Q: What chemical problem does this site pose?

A: The target, a tetratricopeptide TPR_1 repeat-containing protein from Cyanophyceae, presents helices rich in aromatic and aliphatic side chains. A nanobody must cover these greasy surfaces while accommodating the polar groups of tyrosine, histidine and tryptophan. All structures and outcomes here are model predictions, plausible but untested.

Q: Numbering runs sequentially along each chain, without an antibody scheme. The target is: MTSFDKTADPTNSYQIWFARGAALANSGHYLEALANLNKAVTIREDDPSSWVLRAVVLVHLERYSEALSSCEKALELDSKHQEAWLIRGAALHYLGRYQQSYTSYNKALGMNQQSWWQRITQTWYKLRGIQDPDKMNKVA

The starting nanobody, our first reference, is: QVQLQESGGGLVQAGGSLRLSCAASGSISRFFLMTWYRQAPGKQREWVATMFNGGLTKYASSVEGRFTLSRDNAKNTVYLQMNSLKPEDTAVYYCNLGKGFEEYWGQGTQVTVSS

Predicted complex (target, then binder):
Amino acid sequence: MTSFDKTADPTNSYQIWFARGAALANSGHYLEALANLNKAVTIREDDPSSWVLRAVVLVHLERYSEALSSCEKALELDSKHQEAWLIRGAALHYLGRYQQSYTSYNKALGMNQQSWWQRITQTWYKLRGIQDPDKMNKVA
Amino acid sequence: QVQLQESGGGLVQAGGSLRLSCAASGSISRFFLMTWYRQAPGKQREWVATMFNGGLTKYASSVEGRFTLSRDNAKNTVYLQMNSLKPEDTAVYYCNLGKGFEEYWGQGTQVTVSS
């Protein structure tokens, strides 16, 4: 049986770094999570999910200018990315840019107002549920 | 680690008012989202209202104009003022505070609106 070396495939290497970054973030190891996500975005710059996860980790590290930059990259790739707008608003608030923060929150809420709650919840369950599949079946 | 305690629920006649409180054991100013959810018997938990850091608020269409979120950062407390209550508002109300991967839930407070 012939198998490909999945660690040599750039797509597979990206998935490994992204998954490790997400798992570390869910465990509260934010510096290590950032290191893995930096490698993930270096391999694939065109995935908004990686930039958003990186931004969330940077918010936990209180590195708000860098979090803002990661959100902006995600929004260049997907201008309707609701989670990127949400985290952008949070970062801007901590940077003292309150008007831009309010604009970002309104963008996050206005894109799909009737279902934004489900999308925000699903994103956070997805991030939290990577390490514990049993929590994917429960409503908190 | 933050603990949340809801209070202010109870029995009220339709058209009445209640004010729910969500008291946190630590600072609430570090959280992005301060949210109320509710769950009626036999139904899925539904979103009611969210306050973002900086004070922007958003409400479910079923409660907009009747419910008002507010907070007191000095008391580490989030409030839900509920006016013009209807029997359909009967549920257990839950407070939630969130920041990225960090999320805390209260135990809930029962609100019962009689016709």

What does G54L do in the first trial?

A: The binder's Gly54, in CDR2, makes a backbone hydrogen bond to the target's Tyr102. The predicted effect is strongly negative. No reliable pose emerges, perhaps because a branched side chain crowds this turn.

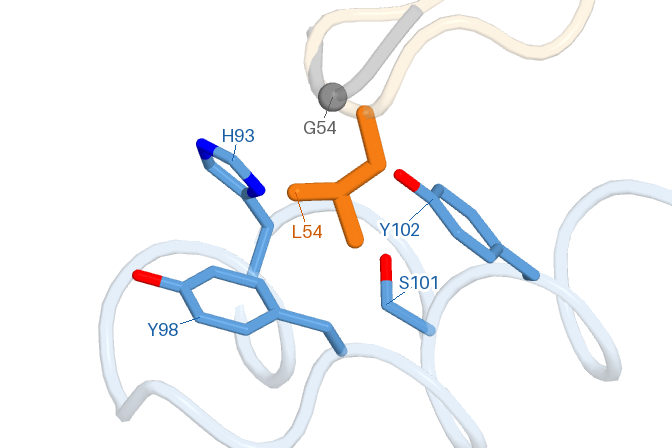
G54L overlaid on the reference pose near target His93 and Tyr102, with the old side chain gray, the new orange and target residues blue. In every panel, a dashed line is a polar contact in that particular model; only those that persist from model to model count as bonds in the text.

Q: What about S29G with F32L, in CDR1?

A: Ser29 grazes the target's Tyr94, and Phe32 rests on its Ile87 and Ala90. The pair underperforms in silico. The pose becomes uncertain, and neither substitution can be blamed separately.

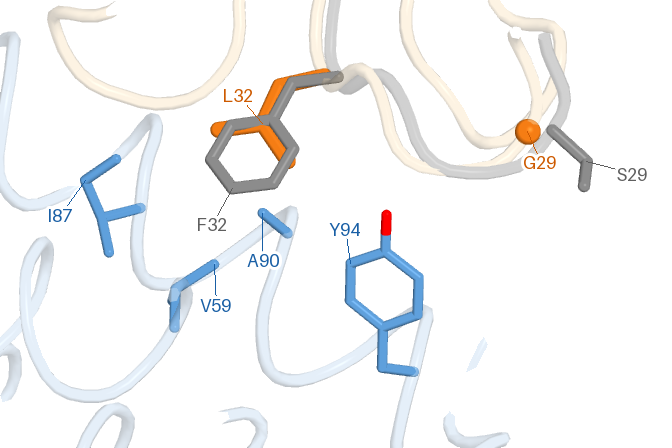
S29G and F32L with target Ile87, Ala90 and Tyr94.

Q: And F32L with N53V?

A: Alongside Phe32, Asn53 in CDR2 contacts the target's His93 and hydrogen-bonds to its Tyr105. This variant ranks far better and becomes the reference. The pose shifts: Leu32 meets target Val59, Ala90 and Tyr94, while Val53 covers Ala90, His93 and Tyr94 and bonds to Tyr105 through its backbone. The binder's Leu33 and Thr50 now lie against target Trp117. Compact hydrophobic groups probably suit the patch around Ala90, though this trial cannot divide the credit.

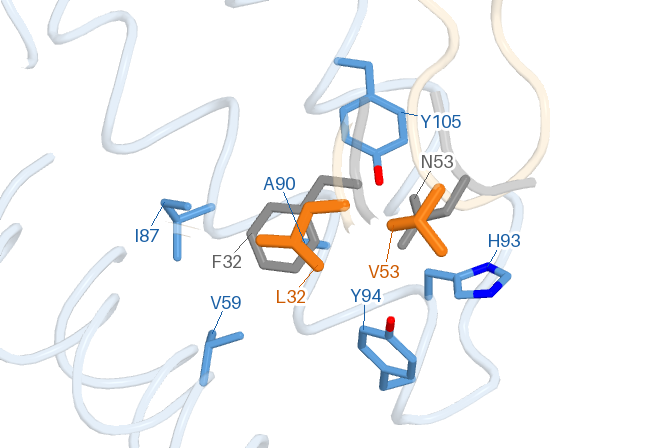
F32L and N53V with target Val59, Ala90, His93, Tyr94 and Tyr105.

Q: How does G54N fare?

A: Gly54 now only brushes the target's His93. The substitution is predicted to impair binding greatly. Asn54 reaches target Tyr105, but the binder loses hydrogen bonds from Val53 to Tyr105 and from Ser61 to Gln114. In this setting, the added side chain may unsettle the loop.

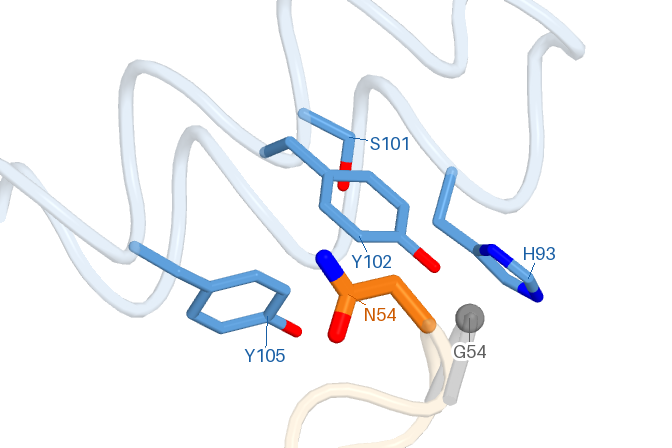
G54N with target His93, Tyr102 and Tyr105.

Q: What happens with V53Y and L56F?

A: Val53 sits on the target's Ala90, His93 and Tyr94, and Leu56 on its Tyr102 and Tyr105. The variant ranks far worse. The model cannot place it convincingly; either ring might be too large for a surface already lined with aromatics.

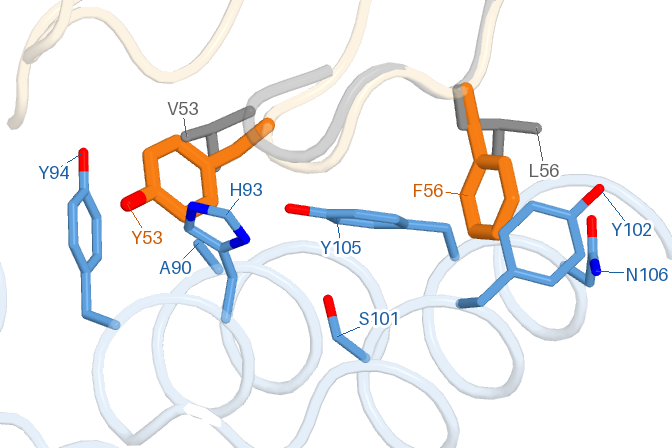
V53Y and L56F overlaid on the reference pose near target His93, Tyr94, Tyr102 and Tyr105.

Q: Take L32G, T35I and G54F together.

A: Leu32 contacts target Val59, Ala90 and Tyr94, Thr35 touches Trp117, and Gly54 skims His93. The predicted effect is sharply negative, and no dependable pose remains. Stripping away leucine's packing while adding bulk elsewhere offers several possible causes.

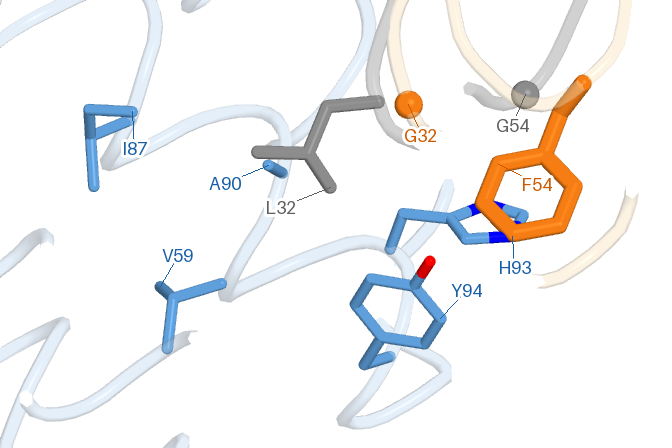
L32G and G54F overlaid on the reference pose near target Val59, Ala90, His93 and Tyr94.

Q: In CDR3, what do G100R and F101L do?

A: Gly100 lies lightly against target Val56, His60, Trp124 and Arg128. Phe101 nestles among Ala25, Asn26, Tyr30, Leu53, Val56, Val57, Trp124 and Arg128, its backbone bonded to His60. The pair underperforms badly in silico. With no clear pose, I can only infer that leucine underfills the pocket or that arginine is crowded and repelled near Arg128.

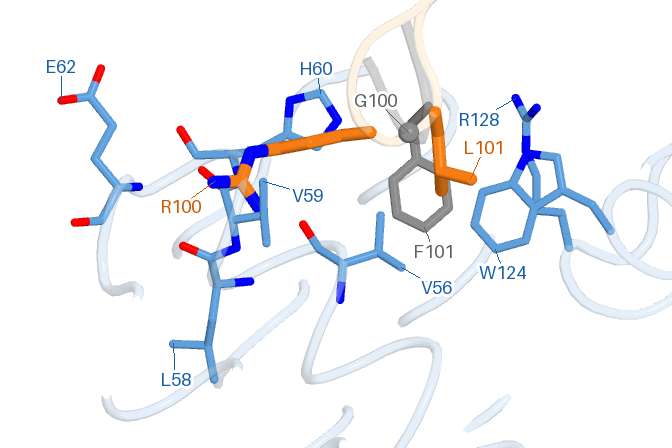
G100R and F101L overlaid on the reference pose near target Val56, His60, Trp124 and Arg128.

Q: And T35D with F52W?

A: Thr35 touches the target's Trp117, while Phe52 fits among its Leu86, Tyr105, Leu109 and Trp116. Together they are predicted to impair binding severely. The pose is unresolved. Burying a carboxylate beside tryptophan could be costly, as could enlarging an enclosed ring.

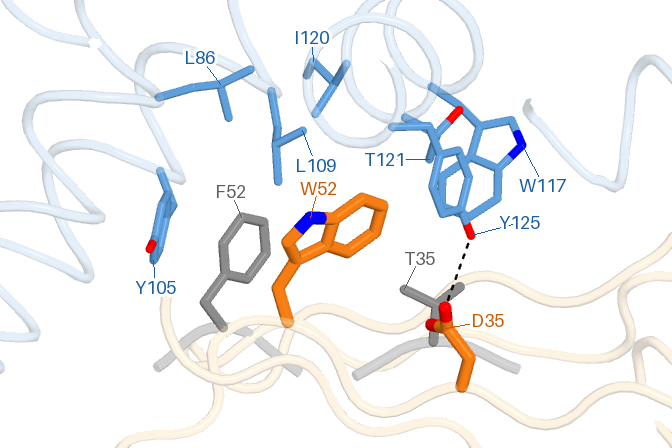
T35D and F52W with target Leu86, Tyr105, Leu109 and Trp117.

Q: What of G54M, L56W and K99R?

A: Gly54 is near target His93, Leu56 leans on Tyr102 and Tyr105, and Lys99 lies along Val59 and His60, with a backbone bond to the latter. This combination ranks much worse and has no trustworthy pose. Every substitution adds bulk, so crowding is plausible.

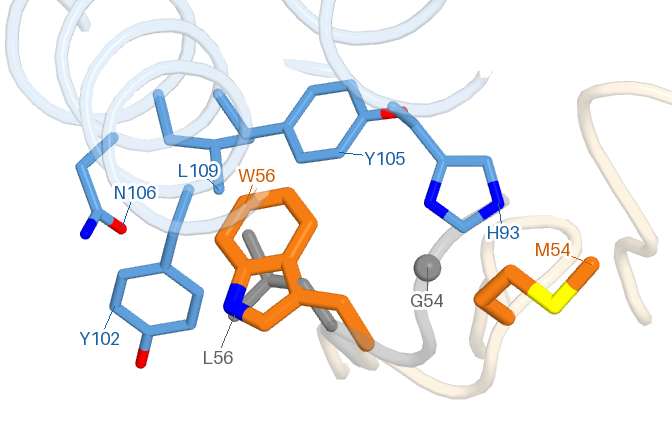
G54M and L56W overlaid on the reference pose near target His93, Tyr102 and Tyr105.

Q: What does F31Y change?

A: Phe31, in CDR1, makes only glancing contact with target Tyr94. The predicted effect is strongly negative. Tyr31 is equally peripheral, although the binder's Phe101 loses target Trp124 and Ser61 loses its bond to Gln114. These contacts do not readily explain why a hydroxyl costs so much.

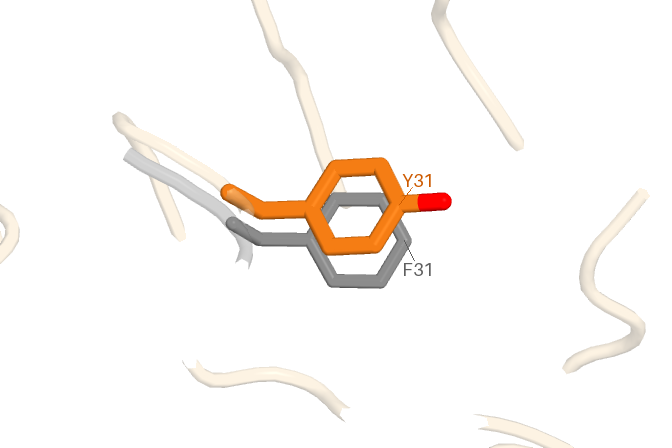
Close-up of F31Y, with no target residue near enough to draw.

Q: And L33A?

A: Leu33 presses against the target's Trp117. Alanine ranks far worse, leaving the placement in doubt. A methyl group is probably too short to cover the indole ring or support the neighbouring loops.

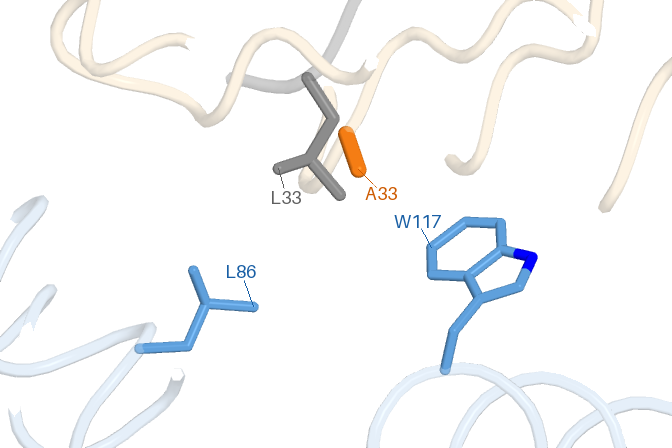
L33A with target Leu86 and Trp117.

Q: How about L56Q?

A: Leu56 rests on the target's Tyr102 and Tyr105. Glutamine outperforms it in silico, giving a new reference. The same contacts persist, so they do not explain the gain. An amide may suit this edge of the site, near target Asn106, while the methylenes preserve packing.

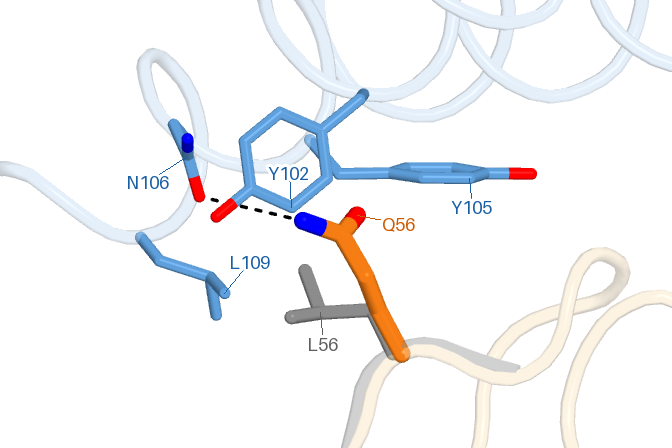
L56Q with target Tyr102, Tyr105, Asn106 and Leu109.

Q: What does G98M do?

A: Gly98, in CDR3, has no consistent contact with the target. Methionine is predicted to impair binding greatly, and no firm pose is found. It may alter the loop's shape in this background, but the contacts offer no explanation.

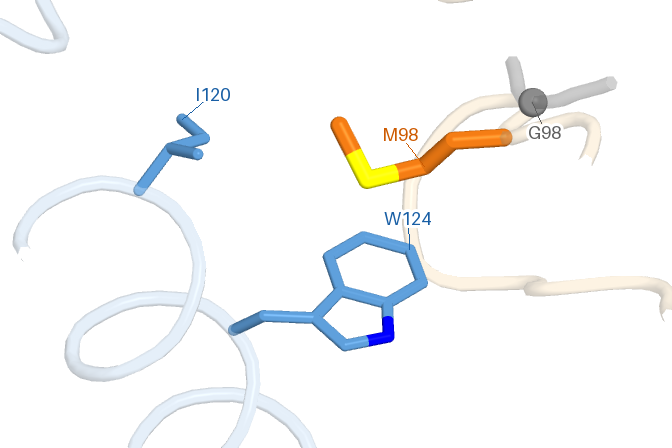
G98M with target Ile120 and Trp124.

Q: Suppose S29N, G54N and G98M come together.

A: Ser29 bonds through its backbone to target Tyr94, Gly54 grazes His93, and Gly98 has no regular partner. The predicted effect is positive, and this becomes the reference. Asn29 keeps the backbone bond, Asn54 lies against target His93 and Tyr105, and Met98 brushes Trp124. The binder's Gln56 trades Tyr105 for Leu109.

G54N and G98M each ranked far worse alone, so context matters. Gln56, absent from the earlier G54N trial, may make room for asparagine, but no single substitution earns the credit.

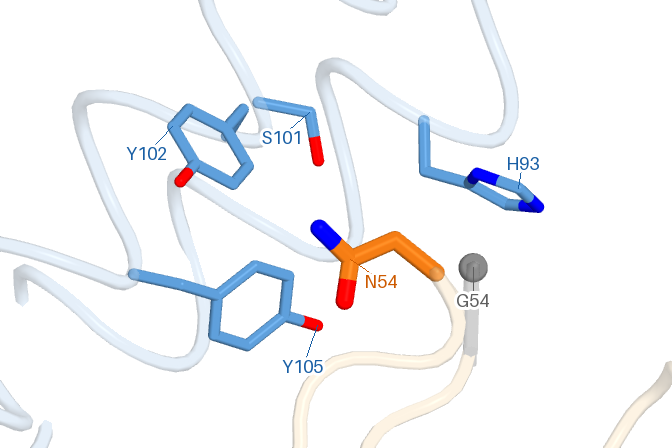
G54N with target His93, Tyr102 and Tyr105.

Q: What follows from N29S, L32F and M98G?

A: Asn29 has its backbone bond to target Tyr94, Leu32 contacts Val59, Ala90 and Tyr94, and Met98 skims Trp124. The ranking is essentially unchanged, so the reference stays. Ser29 retains the bond and Phe32 adds target Ile87, while the binder's Lys99 loses Val59 and Gly100 loses its backbone bond to Trp124. Unless opposing effects cancel, this suggests that Val53 and Asn54 matter more to the earlier gains than their companion substitutions.

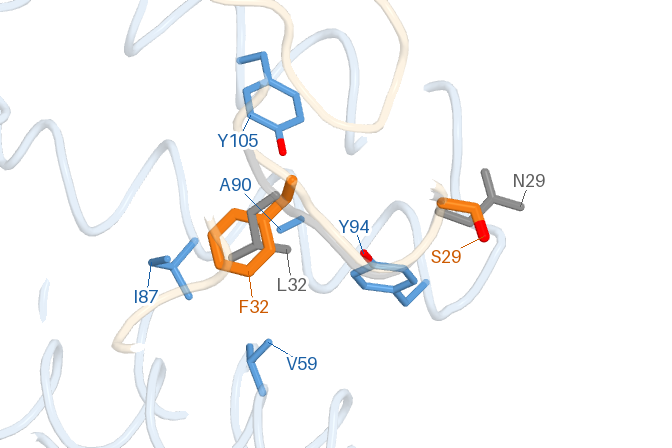
N29S and L32F with target Val59, Ile87, Ala90 and Tyr94.

Q: And R30M, F52I and N54K?

A: Arg30 makes a backbone bond to target Tyr94, Phe52 sits among Leu86, Tyr105, Leu109 and Trp116, and Asn54 contacts His93 and Tyr105. The variant underperforms heavily in silico, without a credible pose. Losing the ring at 52 or fitting a long, charged side chain at 54 could be responsible.

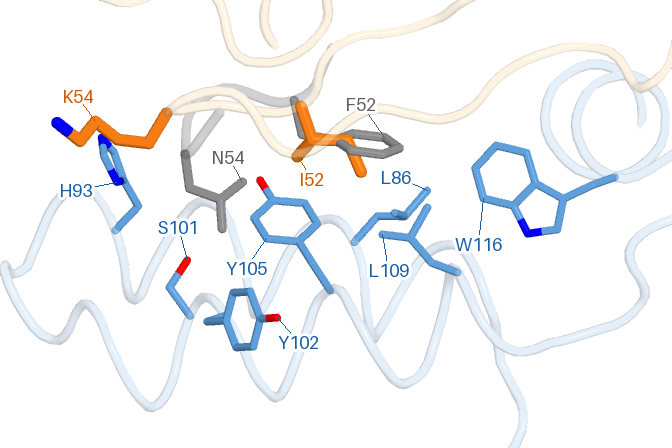
F52I and N54K overlaid on the reference pose near target Leu86, His93, Tyr105 and Trp116.

Q: Which design is best overall?

A: The one carrying S29N, F32L, N53V, G54N, L56Q and G98M. It ranks far better than the start and has a confidently predicted interface: QVQLQESGGGLVQAGGSLRLSCAASGSINRFLLMTWYRQAPGKQREWVATMFVNGQTKYASSVEGRFTLSRDNAKNTVYLQMNSLKPEDTAVYYCNLMKGFEEYWGQGTQVTVSS

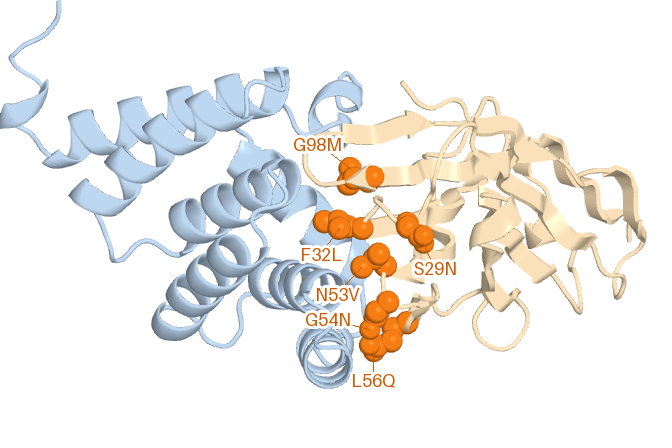
The final complex, with the target pale blue, the binder pale orange and side chains differing from the start as orange spheres.

Q: What does this target want from a binder?

A: The predictions favor hydrophobic anchors of the right size. The binder's Phe101 fills the pocket around target Leu53 and Val56, and Phe52 occupies the one around Leu86 and Trp116. Leu33, Tyr37, Trp47 and Thr50 surround target Trp117. The patch around target Ala90 suits compact Val53, with leucine or phenylalanine at binder position 32.

Polar groups are favored beside these anchors: Gln56, which in the final model hydrogen-bonds to target Asn106, and Asn54 in the right surroundings. Lys58 bonds to target Gln113 and the Leu109 backbone, while the binder's own backbone engages Tyr94, His60 and Trp124.

The predictions argue against shortening Leu33, adding a hydroxyl to Phe31 or putting large side chains at 54. Replacing Phe52 or Phe101, or placing rings at 53 and 56, also looks risky, though those substitutions appear only in combinations.